# Nanobody design against an Oligella nucleotidyltransferase domain

A surface rich in charged side chains and exposed backbone is hard to bind, because a partner must replace the hydrogen bonds those groups make with water. This site on the polymerase beta nucleotidyltransferase domain-containing protein from Oligella posed that problem, mixing acidic residues with arginines across helices and loops. All structures and outcomes here were computed, and none was measured.

Target sequence: MRPSEALAKHNQDVKNIFSKYPLIKNPKVFGSVSRGEDTEESDIDFLIQAERGVTLFMVSRLKNELSELLGIDVDIVTENQLPPKHKNEIIETAISL

Starting nanobody: EVQLVESGGGVVQPGRSLRLSCAASGFTLSDYSTHWVRQAPGKGLEWIGNINYEGLTYYNPSLKSLVTISRDDSTNTLYLQMNSLRAEDTAIYYCARRITPYGKYDSPFENLYWGKGTLVTVSS

Numbering runs sequentially along each chain. In the starting model, binder Ser33, His35 and Arg98 converged on target Glu37, CDR2 bonded to the backbone of target Arg35 and Gly36, and CDR3 reached target His86 and Glu89. Each variant was made from the best design so far, called the reference, and its changes were carried forward only where stated.

1. In a word, the prediction for His35→Phe/Tyr58→Thr/Gly103→Asp/Ser107→His was worse. In the reference, His35 in CDR1 hydrogen-bonded to target Glu37, Tyr58 in CDR2 lay against target Arg35 and Gly36, and in CDR3 Gly103 grazed target Ser32 and Glu37 while Ser107 met target His86. The variant could not be placed reliably, and no single change could be blamed.

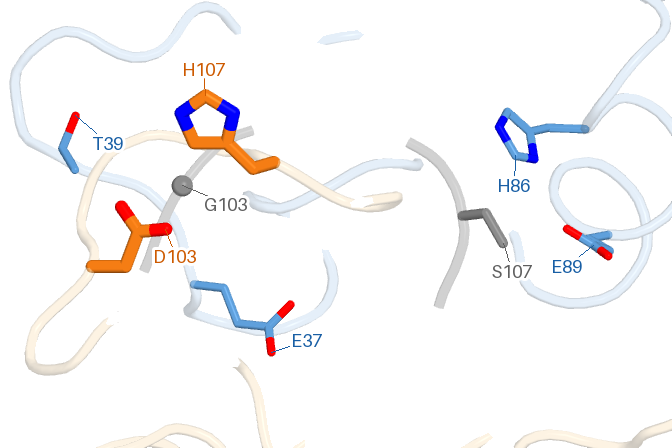
Ser107→His/Gly103→Asp laid onto the earlier pose near target Glu37, Thr39, His86 and Glu89, with old side chains gray, new ones orange and target residues blue. Throughout, dashed lines are the polar contacts of just the one model drawn; the text follows the consensus of the predictions, so the two can differ.

2. Here Tyr53→Phe/Thr57→Leu/Gly103→Ser/Lys104→Arg kept predicted binding about steady. Ser103 gained hydrogen bonds to target Ser32, Arg35 and Glu37, while the other three positions made little or no contact before or after. The new bonds brought no net benefit, perhaps because they only repaid the cost of displacing water.

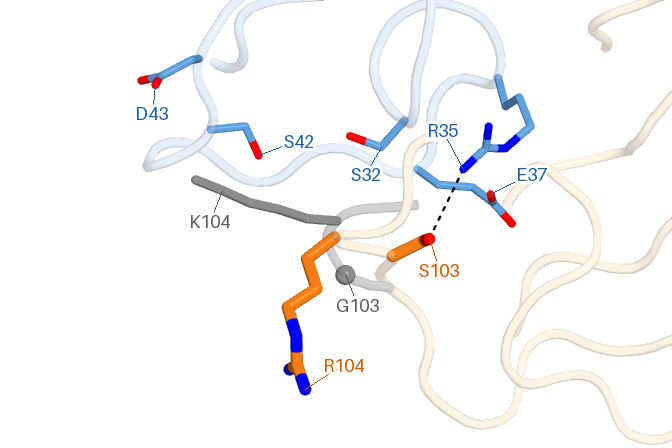
Gly103→Ser/Lys104→Arg with target Ser32, Arg35, Glu37, Ser42 and Asp43.

3. The Thr100→Gly variant was predicted to associate more readily than the reference, and replaced it. Neither residue at this CDR3 position held a steady target contact, and binder Tyr102 lost its packing against target Thr39. The contacts did not explain the gain, though glycine may have eased the loop's conformation.

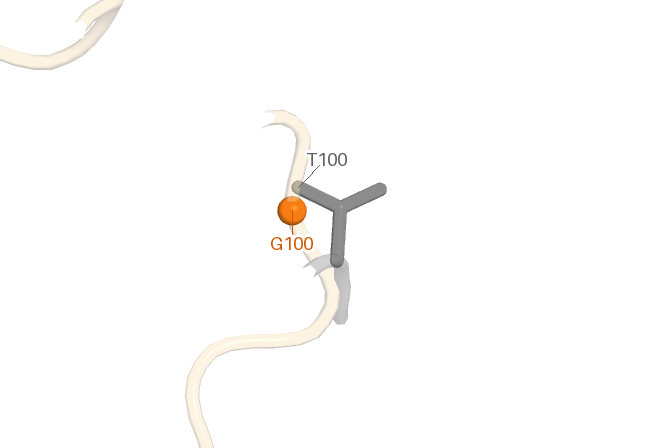
Thr100→Gly, with no target residue near enough to draw.

4. With Ser33→Asn/Asn50→Tyr/Pro108→Gln/Glu110→His introduced, the computed verdict for binding was severe impairment. Ser33 had bonded to target Glu37 and Asn50 to the backbone of target Arg35, while Pro108 had rested on target Arg35 and Thr93, and Glu110 on target His86. With all three CDRs altered together, no trustworthy pose emerged.

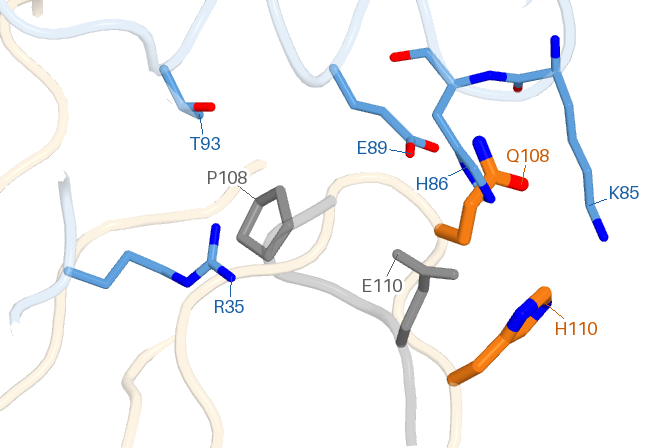
Pro108→Gln/Glu110→His laid onto the earlier pose, near target Arg35, His86, Glu89 and Thr93.

5. In short, the prediction for Phe109→Leu was far better, and the change was kept. The CDR3 phenylalanine had pressed against target Glu89, whereas leucine only brushed it, and binder Tyr53 lost a bond to the backbone of target Asp38. No new contact accounted for the gain, but a bulky ring may have fitted poorly beside the carboxylate.

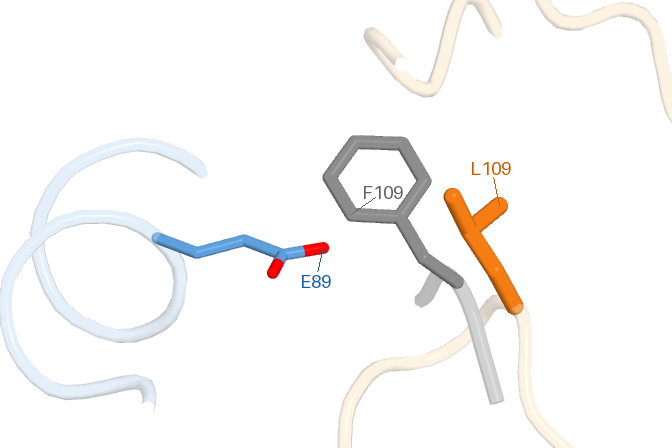
Phe109→Leu beside target Glu89.

6. Here Ser107→Lys sharply lowered predicted binding. Serine had sat against target His86 and hydrogen-bonded to target Glu89, and the lysine variant gave no dependable pose. A positive charge might seem suited to a nearby glutamate, but the long side chain probably could not reproduce serine's close fit.

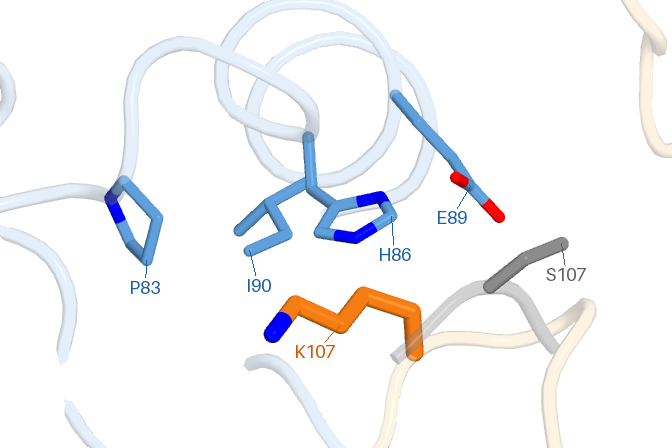
Ser107→Lys with target Pro83, His86, Glu89 and Ile90.

7. The Thr34→Met/Tyr58→Phe/Tyr102→Pro/Tyr105→Gln variant was expected to associate more readily, and became the reference. Position 34 stayed off the interface, and Phe58 still covered target Arg35 and Gly36. In CDR3, Pro102 gave up tyrosine's contacts with target Ser32 and Glu37. Position 105 traded packing against target Phe30, Leu82 and Pro83 for backbone hydrogen bonds to target Ser32 and Arg35, as seen in the starting model, and binder Gly103 also bonded to target Ser32. Better seating of the loop backbone was a plausible cause, although no change could be credited alone.

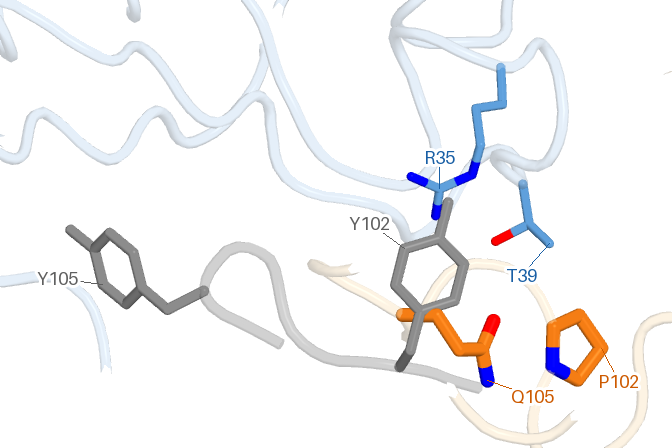
Tyr105→Gln/Tyr102→Pro near target Arg35 and Thr39, with the old binder laid onto the new pose.

8. Once Leu109→Tyr was introduced, the modelled verdict was impaired binding. Both residues lay against target Glu89, and binder Ser107 gained packing there too. Together with variant 5, this suggested that position 109 suited an aliphatic side chain better than an aromatic ring, even one carrying a hydroxyl.

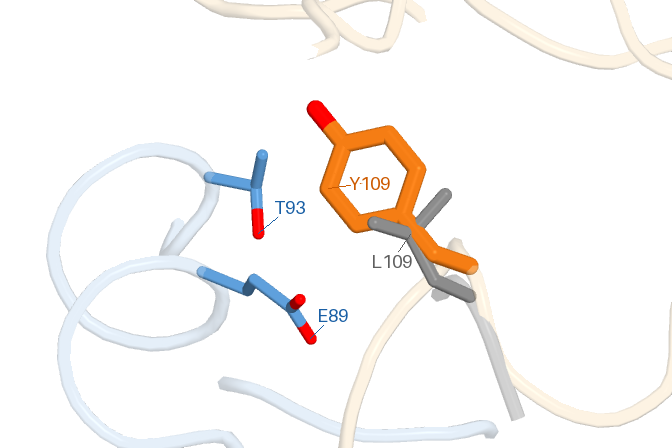
Leu109→Tyr with target Glu89 and Thr93.

9. The one-word prediction for Thr28→Ser was neutral. This CDR1 position had no steady target contact in either form, so removing a methyl group probably mattered little.

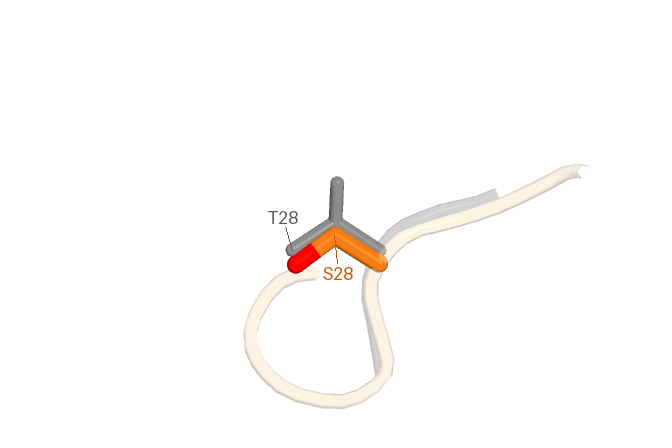
Thr28→Ser, with no target residue within drawing range.

10. Here His35→Phe/Tyr53→Asn greatly lowered computed binding. Phe35 touched target Arg35 and Glu37 but could not supply histidine's hydrogen bond to the latter, and Asn53 in CDR2 lost tyrosine's bond to target Arg2. Backbone bonds from binder Gly103 and Gln105 to target Ser32 also disappeared. Covering a carboxylate with a nonpolar ring was a likely cost, consistent with variant 1, but His35→Phe was never tested alone.

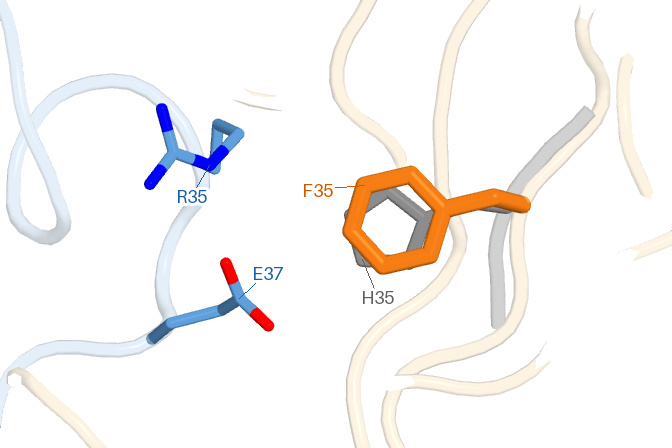
His35→Phe with target Arg35 and Glu37.

11. The Phe58→Tyr variant was predicted to associate about as readily as the reference. Restoring the hydroxyl added contact with target Ser34, while the ring stayed over target Arg35 and Gly36. The ring therefore seemed sufficient, and the gain in variant 7 probably came from its other changes.

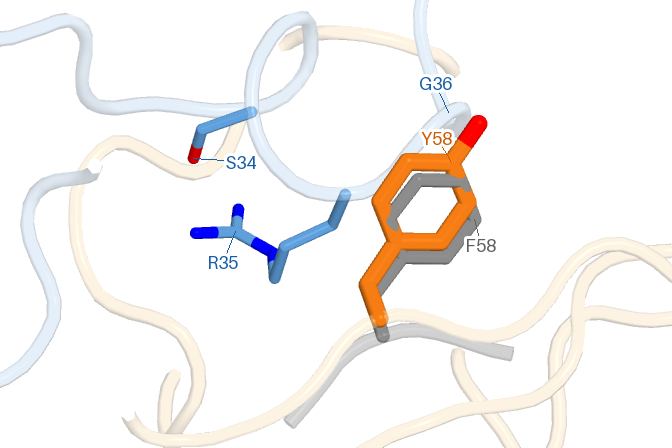
Phe58→Tyr with target Ser34, Arg35 and Gly36.

12. With Asn50→Asp in place, the predicted verdict was a large loss of binding. The CDR2 asparagine had hydrogen-bonded to the backbone of target Arg35, and the variant had no reliable placement. Aspartate is similar in size but cannot donate that bond, and its charge may also have repelled target Glu37.

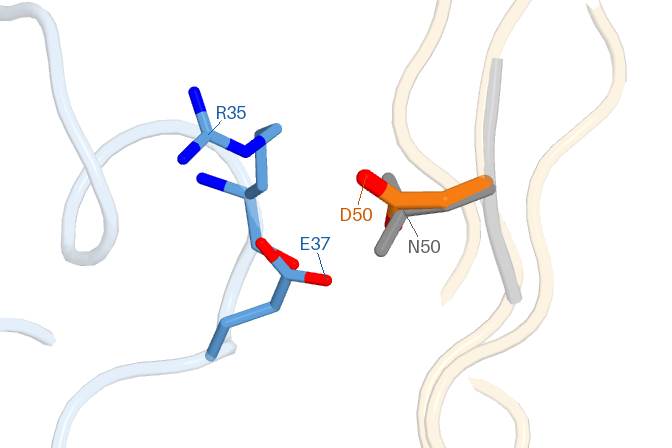
Asn50→Asp laid onto the earlier pose, near target Arg35 and Glu37.

13. Summed up in a word, the prediction for Tyr32→Ser/Ile99→Val was better, and both changes were kept. Neither position had steady target contacts before or after, so the contacts offered no explanation. They adjoin binder Ser33 in CDR1 and Arg98 in CDR3, and smaller neighbours may have helped those residues settle around target Glu37.

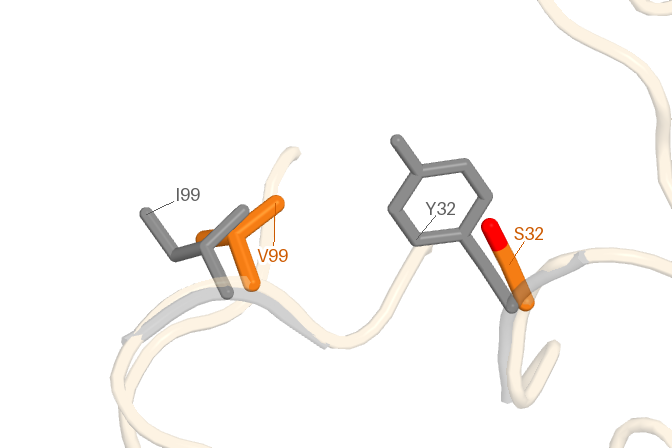
Tyr32→Ser/Ile99→Val, with no target residue close enough to show.

14. Here Ser33→Ile lowered modelled binding. Isoleucine still touched target Glu37 but lacked the hydroxyl that had bonded to it. Binder Arg98 also lost its packing there, and binder Gln105 lost its backbone bond to target Ser32. Nonpolar bulk appeared to be a poor substitute for a small donor.

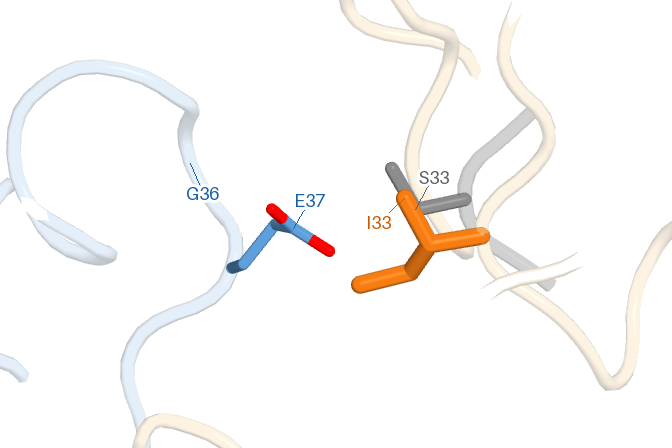
Ser33→Ile with target Gly36 and Glu37.

15. The Pro108→Tyr variant was computed to associate far less readily than the reference. Tyrosine kept proline's contacts with target Arg35 and Thr93 and added hydrogen bonds to target Ser34, Glu89 and Thr93, while framework Pro61 lost contact with target Ile95. The richer contacts did not explain the decline. Proline may have held CDR3 in a useful shape, or the larger ring may have displaced the binder.

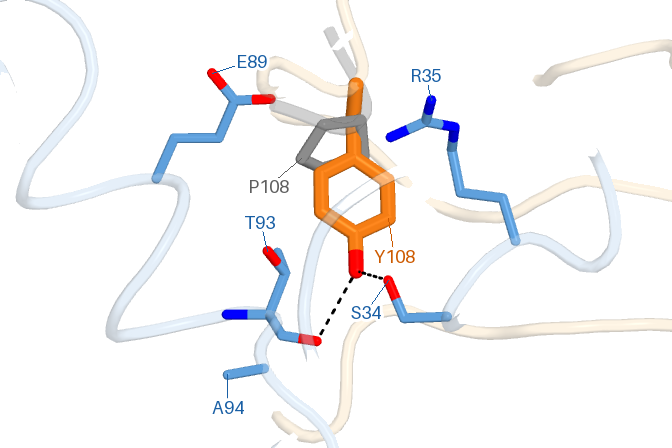
Pro108→Tyr with target Ser34, Arg35, Glu89 and Thr93.

16. When Ser107→Lys was introduced into this later reference, the predicted verdict was again severe impairment. Lysine stayed against target His86 but lost serine's packing and hydrogen bond with target Glu89, and formed no salt bridge in return. Binder Glu110 also lost its hold on target His86, supporting the inference that lysine was too long here.

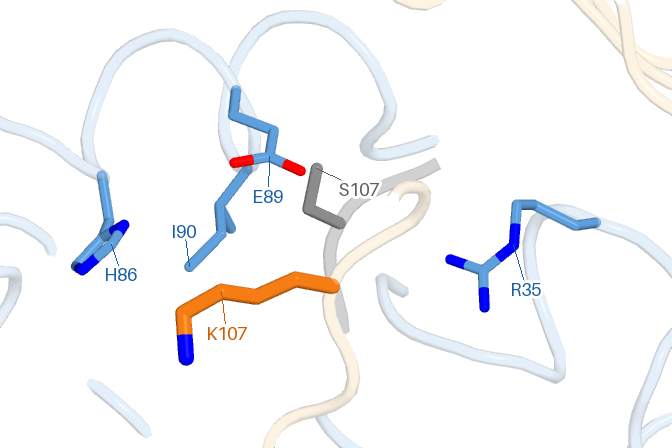
Ser107→Lys with target Arg35, His86, Glu89 and Ile90.

17. Here Gly103→Ser reduced expected binding. Glycine's backbone had bonded to target Ser32 and Glu37, whereas serine made no steady contact, and binder Gln105 lost its bond to target Ser32. The same change had formed bonds within the neutral variant 2, so its effect probably depended on the surrounding loop, which now contained Gly100, Pro102 and Gln105.

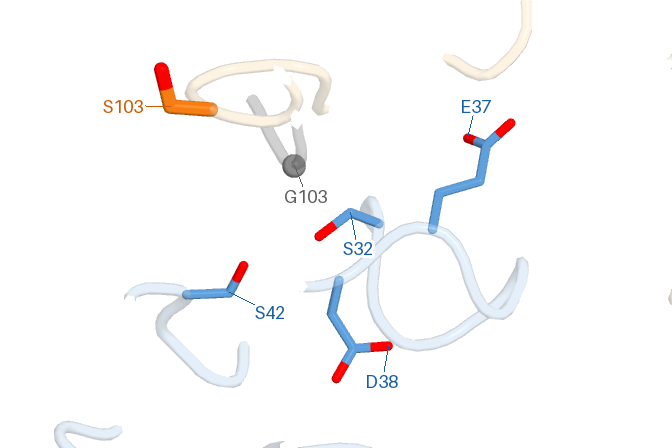
Gly103→Ser with target Ser32, Glu37, Asp38 and Ser42.

The best design overall was variant 13, which had a confidently modelled interface and was predicted to bind far better than the start. It carried Tyr32→Ser/Thr34→Met/Tyr58→Phe/Ile99→Val/Thr100→Gly/Tyr102→Pro/Tyr105→Gln/Phe109→Leu.

Final nanobody: EVQLVESGGGVVQPGRSLRLSCAASGFTLSDSSMHWVRQAPGKGLEWIGNINYEGLTFYNPSLKSLVTISRDDSTNTLYLQMNSLRAEDTAIYYCARRVGPPGKQDSPLENLYWGKGTLVTVSS

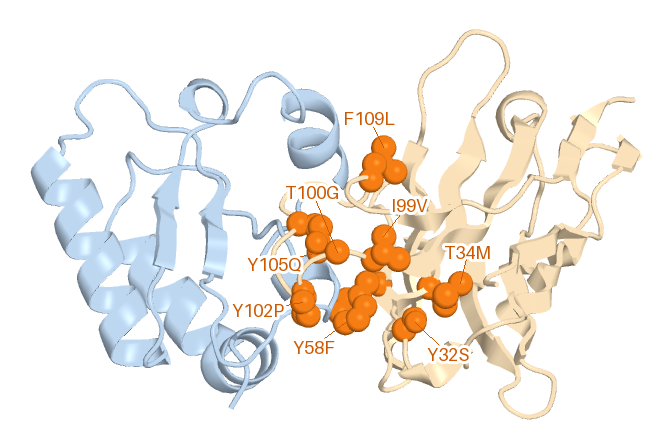
The final complex, with the target pale blue, the binder pale orange and side chains that differ from the start as orange spheres.

The predictions favored a binder that met target Glu37 with hydrogen-bond donors at Ser33 and His35 and a salt bridge from Arg98. Along target Arg35 and Gly36, they favored a neutral amide at binder position 50 and either phenylalanine or tyrosine at 58. Binder Trp47 and Asn52 also contacted this stretch, and Glu54 paired with target Arg2, but like Arg98 they were never varied.

In CDR3, the predictions favored glycine at 100 and, in the final loop, at 103, with the backbone of 103 and 105 bonded to target Ser32. Toward target His86, Glu89 and Thr93, they preferred a small polar Ser107, a rigid Pro108 and an aliphatic Leu109. They argued against nonpolar replacements for the donors around target Glu37, an acid at binder position 50, lysine at 107 and aromatic rings at 108 or 109, even where a larger side chain made more contacts.